Nanobody edits at the surface of shikimate kinase

The target is shikimate kinase from Eubacteriales: MNHIVLIGFMGCGKTSVGKRLAKRLDLTFVDTDEMIEQKMGMSVSDIFAGFGETYFRQLETEAIKELSETSSPCVISVGGGLPVQSQNKPYLRNMGKVIFLTATVDVLAERLETDTSRPMLQGGDLRKKIISLMEEREEAYREAADLEVDTSRQSFGKIIEKIVENLD

The starting nanobody, numbered sequentially like the target, is: QVQLQESGGGLVQPGGSLRLSCAASGSIAGFKLMGWYRQAPGKQRELVAAILSNGSAGYADSVKGRFTISRDNAKNTVYLQMNSLKPEDTAVYYCTAARSFSSDTYWGQGTQVTVSS

A model of the two together, with the target as the first chain:
Amino acid sequence: MNHIVLIGFMGCGKTSVGKRLAKRLDLTFVDTDEMIEQKMGMSVSDIFAGFGETYFRQLETEAIKELSETSSPCVISVGGGLPVQSQNKPYLRNMGKVIFLTATVDVLAERLETDTSRPMLQGGDLRKKIISLMEEREEAYREAADLEVDTSRQSFGKIIEKIVENLD
Amino acid sequence: QVQLQESGGGLVQPGGSLRLSCAASGSIAGFKLMGWYRQAPGKQRELVAAILSNGSAGYADSVKGRFTISRDNAKNTVYLQMNSLKPEDTAVYYCTAARSFSSDTYWGQGTQVTVSS
Repeated sequence: MNHIVLIGFMGCGKTSVGKRLAKRLDLTFVDTDEMIEQKMGMSVSDIFAGFGETYFRQLETEAIKELSETSSPCVISVGGGLPVQSQNKPYLRNMGKVIFLTATVDVLAERLETDTSRPMLQGGDLRKKIISLMEEREEAYREAADLEVDTSRQSFGKIIEKIVENLD
Repeated sequence: QVQLQESGGGLVQPGGSLRLSCAASGSIAGFKLMGWYRQAPGKQRELVAAILSNGSAGYADSVKGRFTISRDNAKNTVYLQMNSLKPEDTAVYYCTAARSFSSDTYWGQGTQVTVSS
């Protein structure tokens, strides 16, 4: 498959970079969380609260499996927990170019300061939660990725150009 | 085009049970997501239960432990077993089916469930 898949921690810029990249390449943009939200008629936060995290992870697996079977190339932003789940790894390997968008803890904390839409970040010290989740997830992101691109304090233009230069 | 037909609704006393059925006009093996929504008068429609093609099921908190969704691909039917019914469960119940996350959702016409003494 010839998809471009953006992975990374929440707040790393997957959606903003993904939409701009899709426009640059004249491709469809897909976000797995939005795909699930539209189909279920409720937010990710409400799915966690009402149906539980385990069920949400099964919805994620079905969404990425569907995209892995789609032949029309897309730019795909996946939820931050999706690449960590072992059941999703085979689908990610067969999709195309996987790009890990990185950001420093300081940048992530700034971007997420007022965001209450992320169940994994609710309650307690935001910075400590970011560090803990990053430490938990970084190995899985690096194992999945074909390319790492730092988004910290960089223009979208430079980020997109770096990605496009490395798609060959 | 697939049609969905609900049945099994009716009037039941609090604490009672009902089993809703949703018969599809064709094979349900190709539907990745099927579910039940309900809508009470003056309220927004809400997802009650959903089941994936692999059999994994999810439930709204308000019905967990009381309701069970199941699917029978051989009979092209989805069921909602509703136990320990409460007056708050009074609503029109709609069956839904989608072939994929990106495809349109089919809706049944609905069946009324009324829980009253």

All structures and outcomes here come from comparing computed models of the complex, and none is measured.

The first mutant makes three edits in the binder's CDR3 loop: S100->R, S102->G and S103->V. Originally S100 grazes target K39 and E66, S102 hydrogen-bonds to E66, and S103 has a backbone hydrogen bond with K39. The mutant is predicted to underperform the starting design, which remains the baseline. It docks differently, with R100 making no stable contact and G102 and V103 only brushing target Q38. The lost hydrogen bonds probably help position the loop.

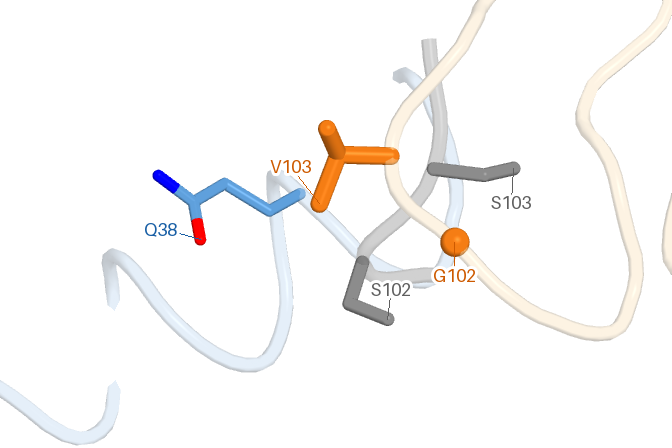
S102->G and S103->V near target Q38, with the old binder laid onto the new pose, old side chains gray, new ones orange and target residues blue. Only one of the repeated predictions is pictured each time, with dashes for its possible hydrogen bonds; a bond that most other predictions lack is treated as absent in the text.

The next mutant combines A50->V, A98->N and T105->E. Binder A50 lightly touches target M40 and Y55, while A98 packs against target K39 and T105 hydrogen-bonds to it. The calculations indicate that these edits strongly disfavor complex formation. No reliable pose emerges, so the cause is uncertain, though disturbing two partners of K39 may contribute.

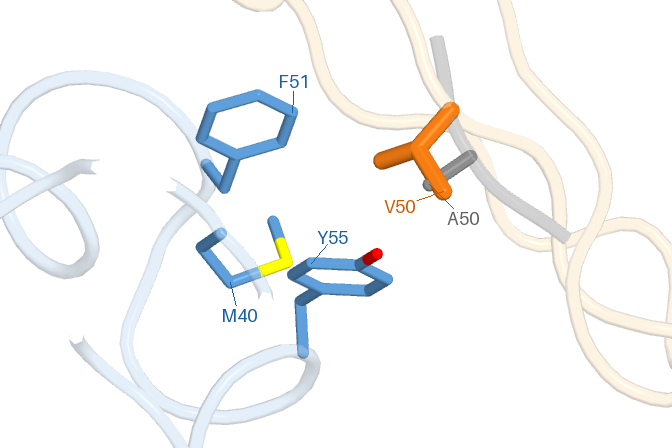
A50->V with target M40, F51 and Y55.

G30->I changes a CDR1 glycine that has no lasting contact with the target. This variant is expected to bind about as tightly as the baseline, and is not kept. Isoleucine finds no steady partner either, suggesting that the position lies outside the interface.

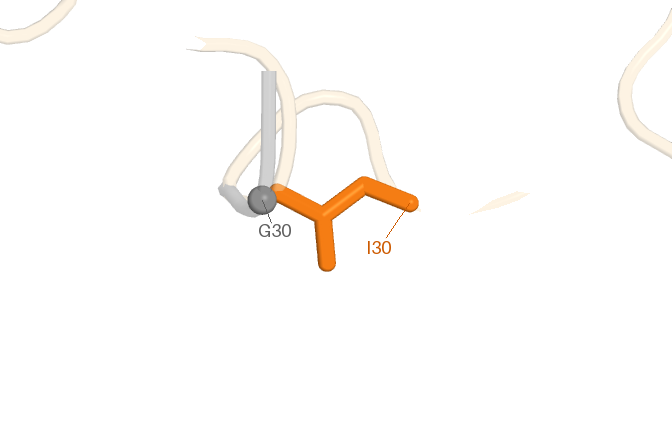
G30->I, with no target residue near enough to draw.

L52->K, A57->Y and A98->S come together. In CDR2, L52 rests against target Q58 and E62 and A57 grazes target Y55, while A98 in CDR3 meets target K39. In the model, this binder falls far short of the baseline. Its placement is too uncertain to read contacts from. Lysine might seem a natural partner for E62, but a nearby opposite charge does not guarantee a salt bridge.

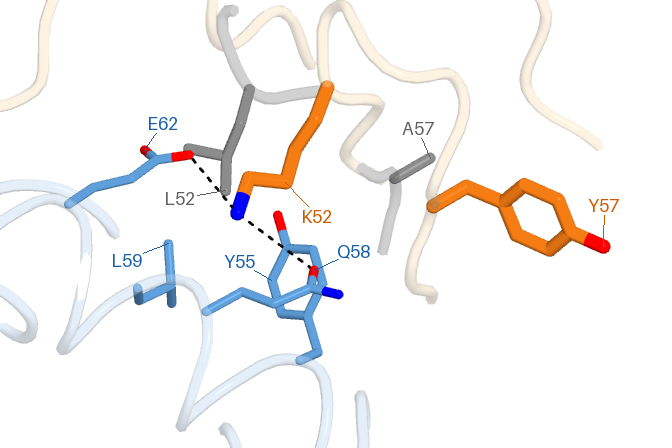
L52->K and A57->Y with target Y55, Q58, L59 and E62.

Another mutant pairs L33->E with A57->Y, replacing a CDR1 leucine that lies against target K39 and the alanine beside target Y55. Complex formation is computed to be much less favorable, with no dependable pose. Lysine has a long hydrocarbon stem that leucine can cover, so glutamate may suit that spot poorly despite its charge. The bulky tyrosine could also be responsible.

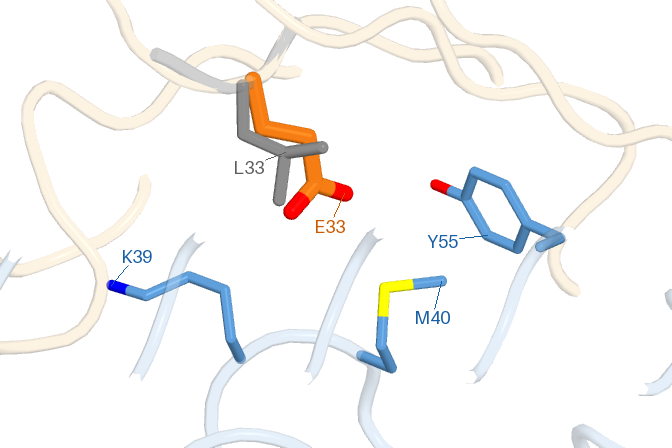
L33->E with target K39, M40 and Y55.

A57->S alone adds a hydroxyl to the side chain at the edge of target Y55. Predicted binding is about as tight as before, and the baseline stays. Serine makes the same glancing contact, so a small polar group seems tolerated here.

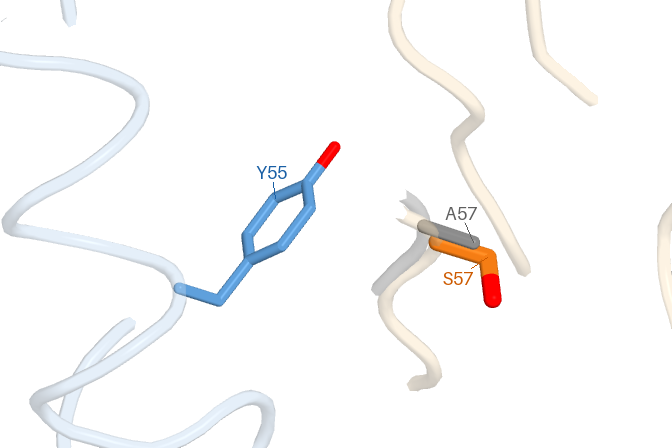
A57->S beside target Y55.

L33->S, L52->F and S100->G alter all three binding loops. The leucines lean on the target, L33 on K39 and L52 on Q58 and E62, while S100 skims target K39 and E66. This binder is predicted to underperform the baseline by a wide margin. The model cannot place it with confidence. Shrinking one leucine and enlarging the other may spoil the fit, and glycine may loosen CDR3.

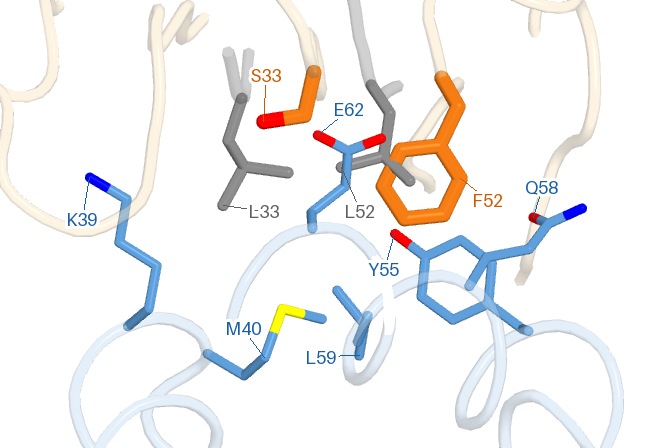
L52->F and L33->S with target K39, M40, Y55, Q58, L59 and E62.

Y59->H exchanges a CDR2 ring that only just reaches target G50 and F51. The calculations indicate that the edit favors complex formation, and H59 enters the baseline. The smaller histidine touches the same residues just as lightly, so the contacts do not explain the gain.

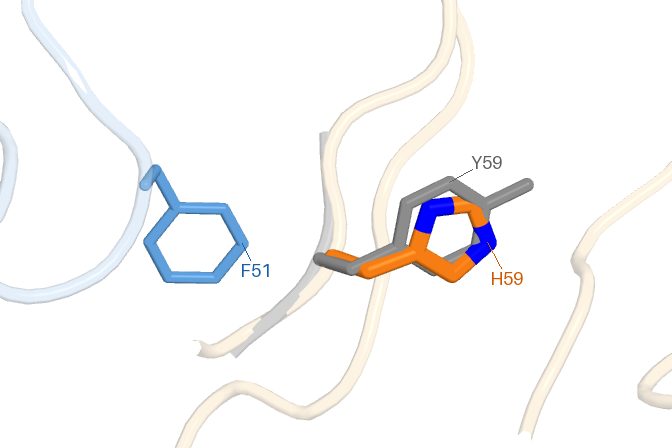
Y59->H beside target F51.

Next come K32->L and S56->T. Binder K32 forms a salt bridge with target E66, and S56 brushes target Y55 and Q58. The variant is expected to bind more tightly than the baseline, and both edits carry forward. L32 now packs against target E62, and T56 against Y55 and Q58. Elsewhere, binder K64 gains a hydrogen bond to the backbone of target G50, while binder Y37 loses one to target M40. Added nonpolar contact plausibly outweighs the salt bridge, though neither edit can take sole credit.

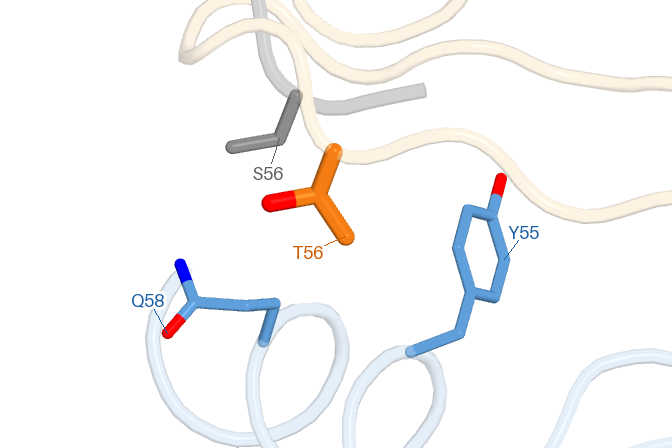
S56->T with target Y55 and Q58.

M34->V, A57->P and A98->S follow. Binder M34 has no steady target contact, A57 grazes target Y55, and A98 sits against target K39. This mutant is predicted to outperform the baseline and replaces it. The new residues keep much the same contacts, but binder A50 gains a backbone hydrogen bond with Y55, binder S53 bonds to target E62, and binder T105 releases K39. The benefit may be indirect, perhaps from proline stiffening CDR2 or valine adjusting the nanobody's core.

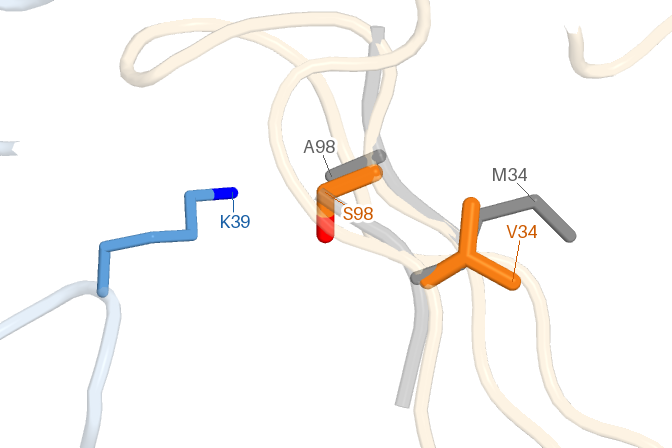
A98->S and M34->V with target K39.

T56->P puts a second proline beside P57, replacing the threonine that rests on target Y55. The calculations indicate that this disfavors the complex, so T56 stays. Proline packs against target Q58 instead, and the hydrogen bonds from binder A50 and K64 disappear, although others form. Consecutive prolines may constrain the loop in a less suitable shape.

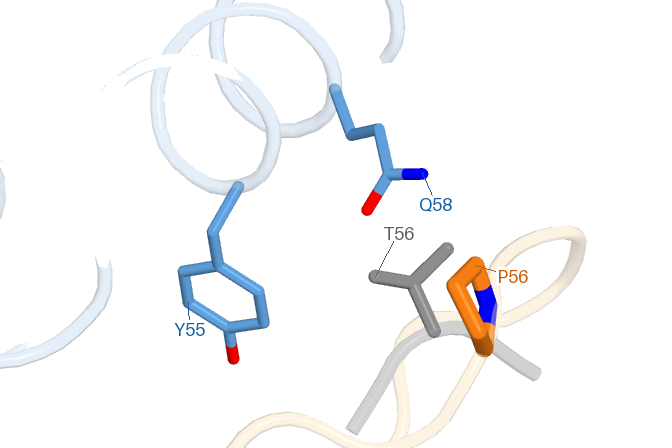
T56->P with target Y55 and Q58.

L33->Y and G58->E enlarge two binder residues. L33 now lies against target K39 and M40, and G58 skims target F51 and Y55. The variant is expected to bind far less tightly than the baseline. Y33 keeps leucine's partners and E58 presses on Y55, but binder A50 loses its hydrogen bond to Y55 and T56 its packing there. The extra bulk at either site may displace better contacts.

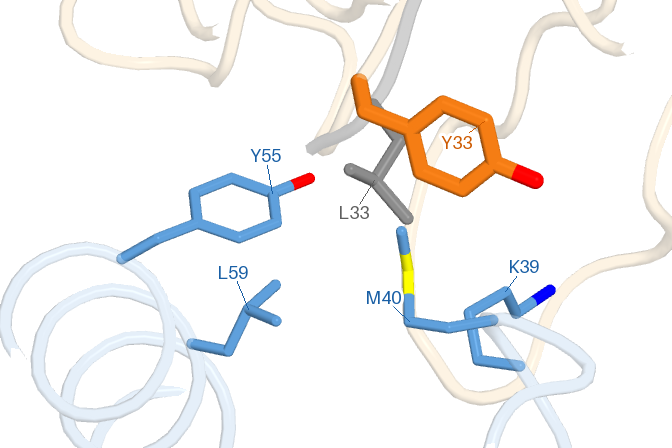
L33->Y with target K39, M40, Y55 and L59.

F101->S removes a CDR3 ring nestled among target M35, I36, K39, L59, E62, A63 and E66. The resulting binder is predicted to fall far below the baseline. Serine keeps the backbone hydrogen bond with E66 and adds another bond to it, but the ring's packing is gone, as are the bonds from binder S102 to E66. A small polar group apparently cannot replace a ring filling a largely hydrophobic pocket.

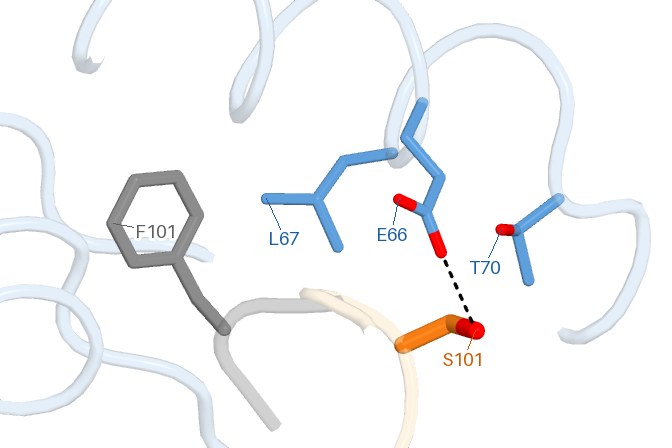
F101->S with target E66, L67 and T70, the old binder laid onto the new pose.

In the mutant with S53->T, P57->S and S102->R, the outgoing S53 and S102 hydrogen-bond to target E62 and E66 respectively, and P57 grazes target Y55. Complex formation is computed to be less favorable than for the baseline. R102 forms a salt bridge with E66 and a hydrogen bond to target T70, and S57 still grazes Y55. However, T53 scarcely reaches E62 and binder A50 loses its bond to Y55, so losses in CDR2 may outweigh what arginine adds.

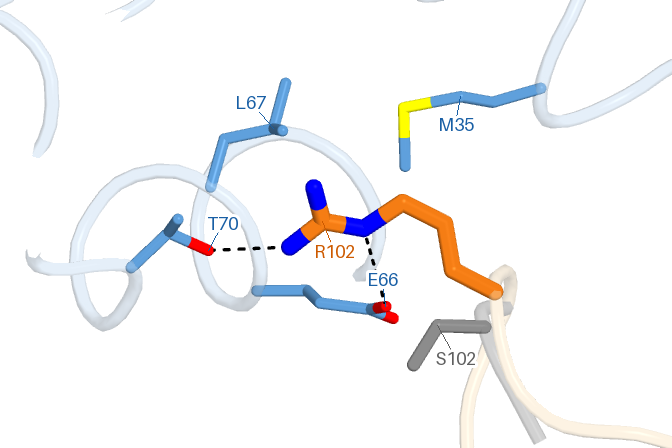
S102->R with target M35, E66, L67 and T70.

L32->K and H59->Y restore two starting residues, where L32 packs against target E62 and H59 brushes target G50 and F51. This variant is expected to bind much less tightly than the baseline. K32 only grazes E62 and does not recover its salt bridge, while Y59 remains peripheral. The result supports the earlier gains without separating the two positions.

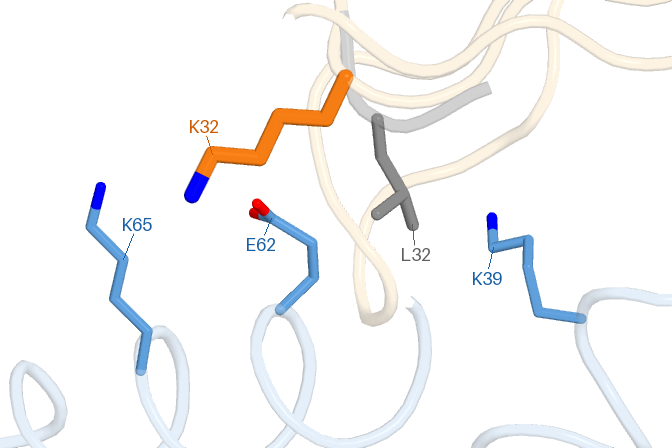
L32->K with target K39, E62 and K65.

The best design carries K32->L, M34->V, S56->T, A57->P, Y59->H and A98->S. It has a confidently modelled interface and is predicted to bind far better than the start: QVQLQESGGGLVQPGGSLRLSCAASGSIAGFLLVGWYRQAPGKQRELVAAILSNGTPGHADSVKGRFTISRDNAKNTVYLQMNSLKPEDTAVYYCTASRSFSSDTYWGQGTQVTVSS

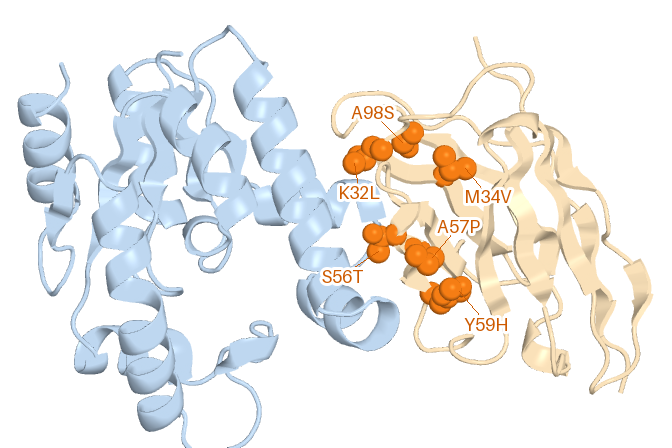
The final complex, with the target pale blue, the binder pale orange and side chains that differ from the start as orange spheres.

The predictions favor a binder that covers this mostly helical surface with nonpolar side chains. The clearest need is a large hydrophobic residue such as F101, set among target M35, I36, L59 and A63. Binder leucines extend the packing: 32 on target E62, 33 on K39 and M40, 47 on M40, M42 and F51, and 52 on Y55, Q58 and L59. Binder serines 53, 102 and 103 supply hydrogen bonds to target E62, E66 and K39. In CDR2, the models prefer threonine to proline at 56 and histidine to tyrosine at 59, and accept compact residues at 57.

The predictions argue against shrinking binder F101 to serine. Less certainly, since these edits come only in combinations, they also disfavor replacing binder L33 or L52, adding bulk at 57 or 58, and trading existing packing or hydrogen bonds for charges that merely look complementary.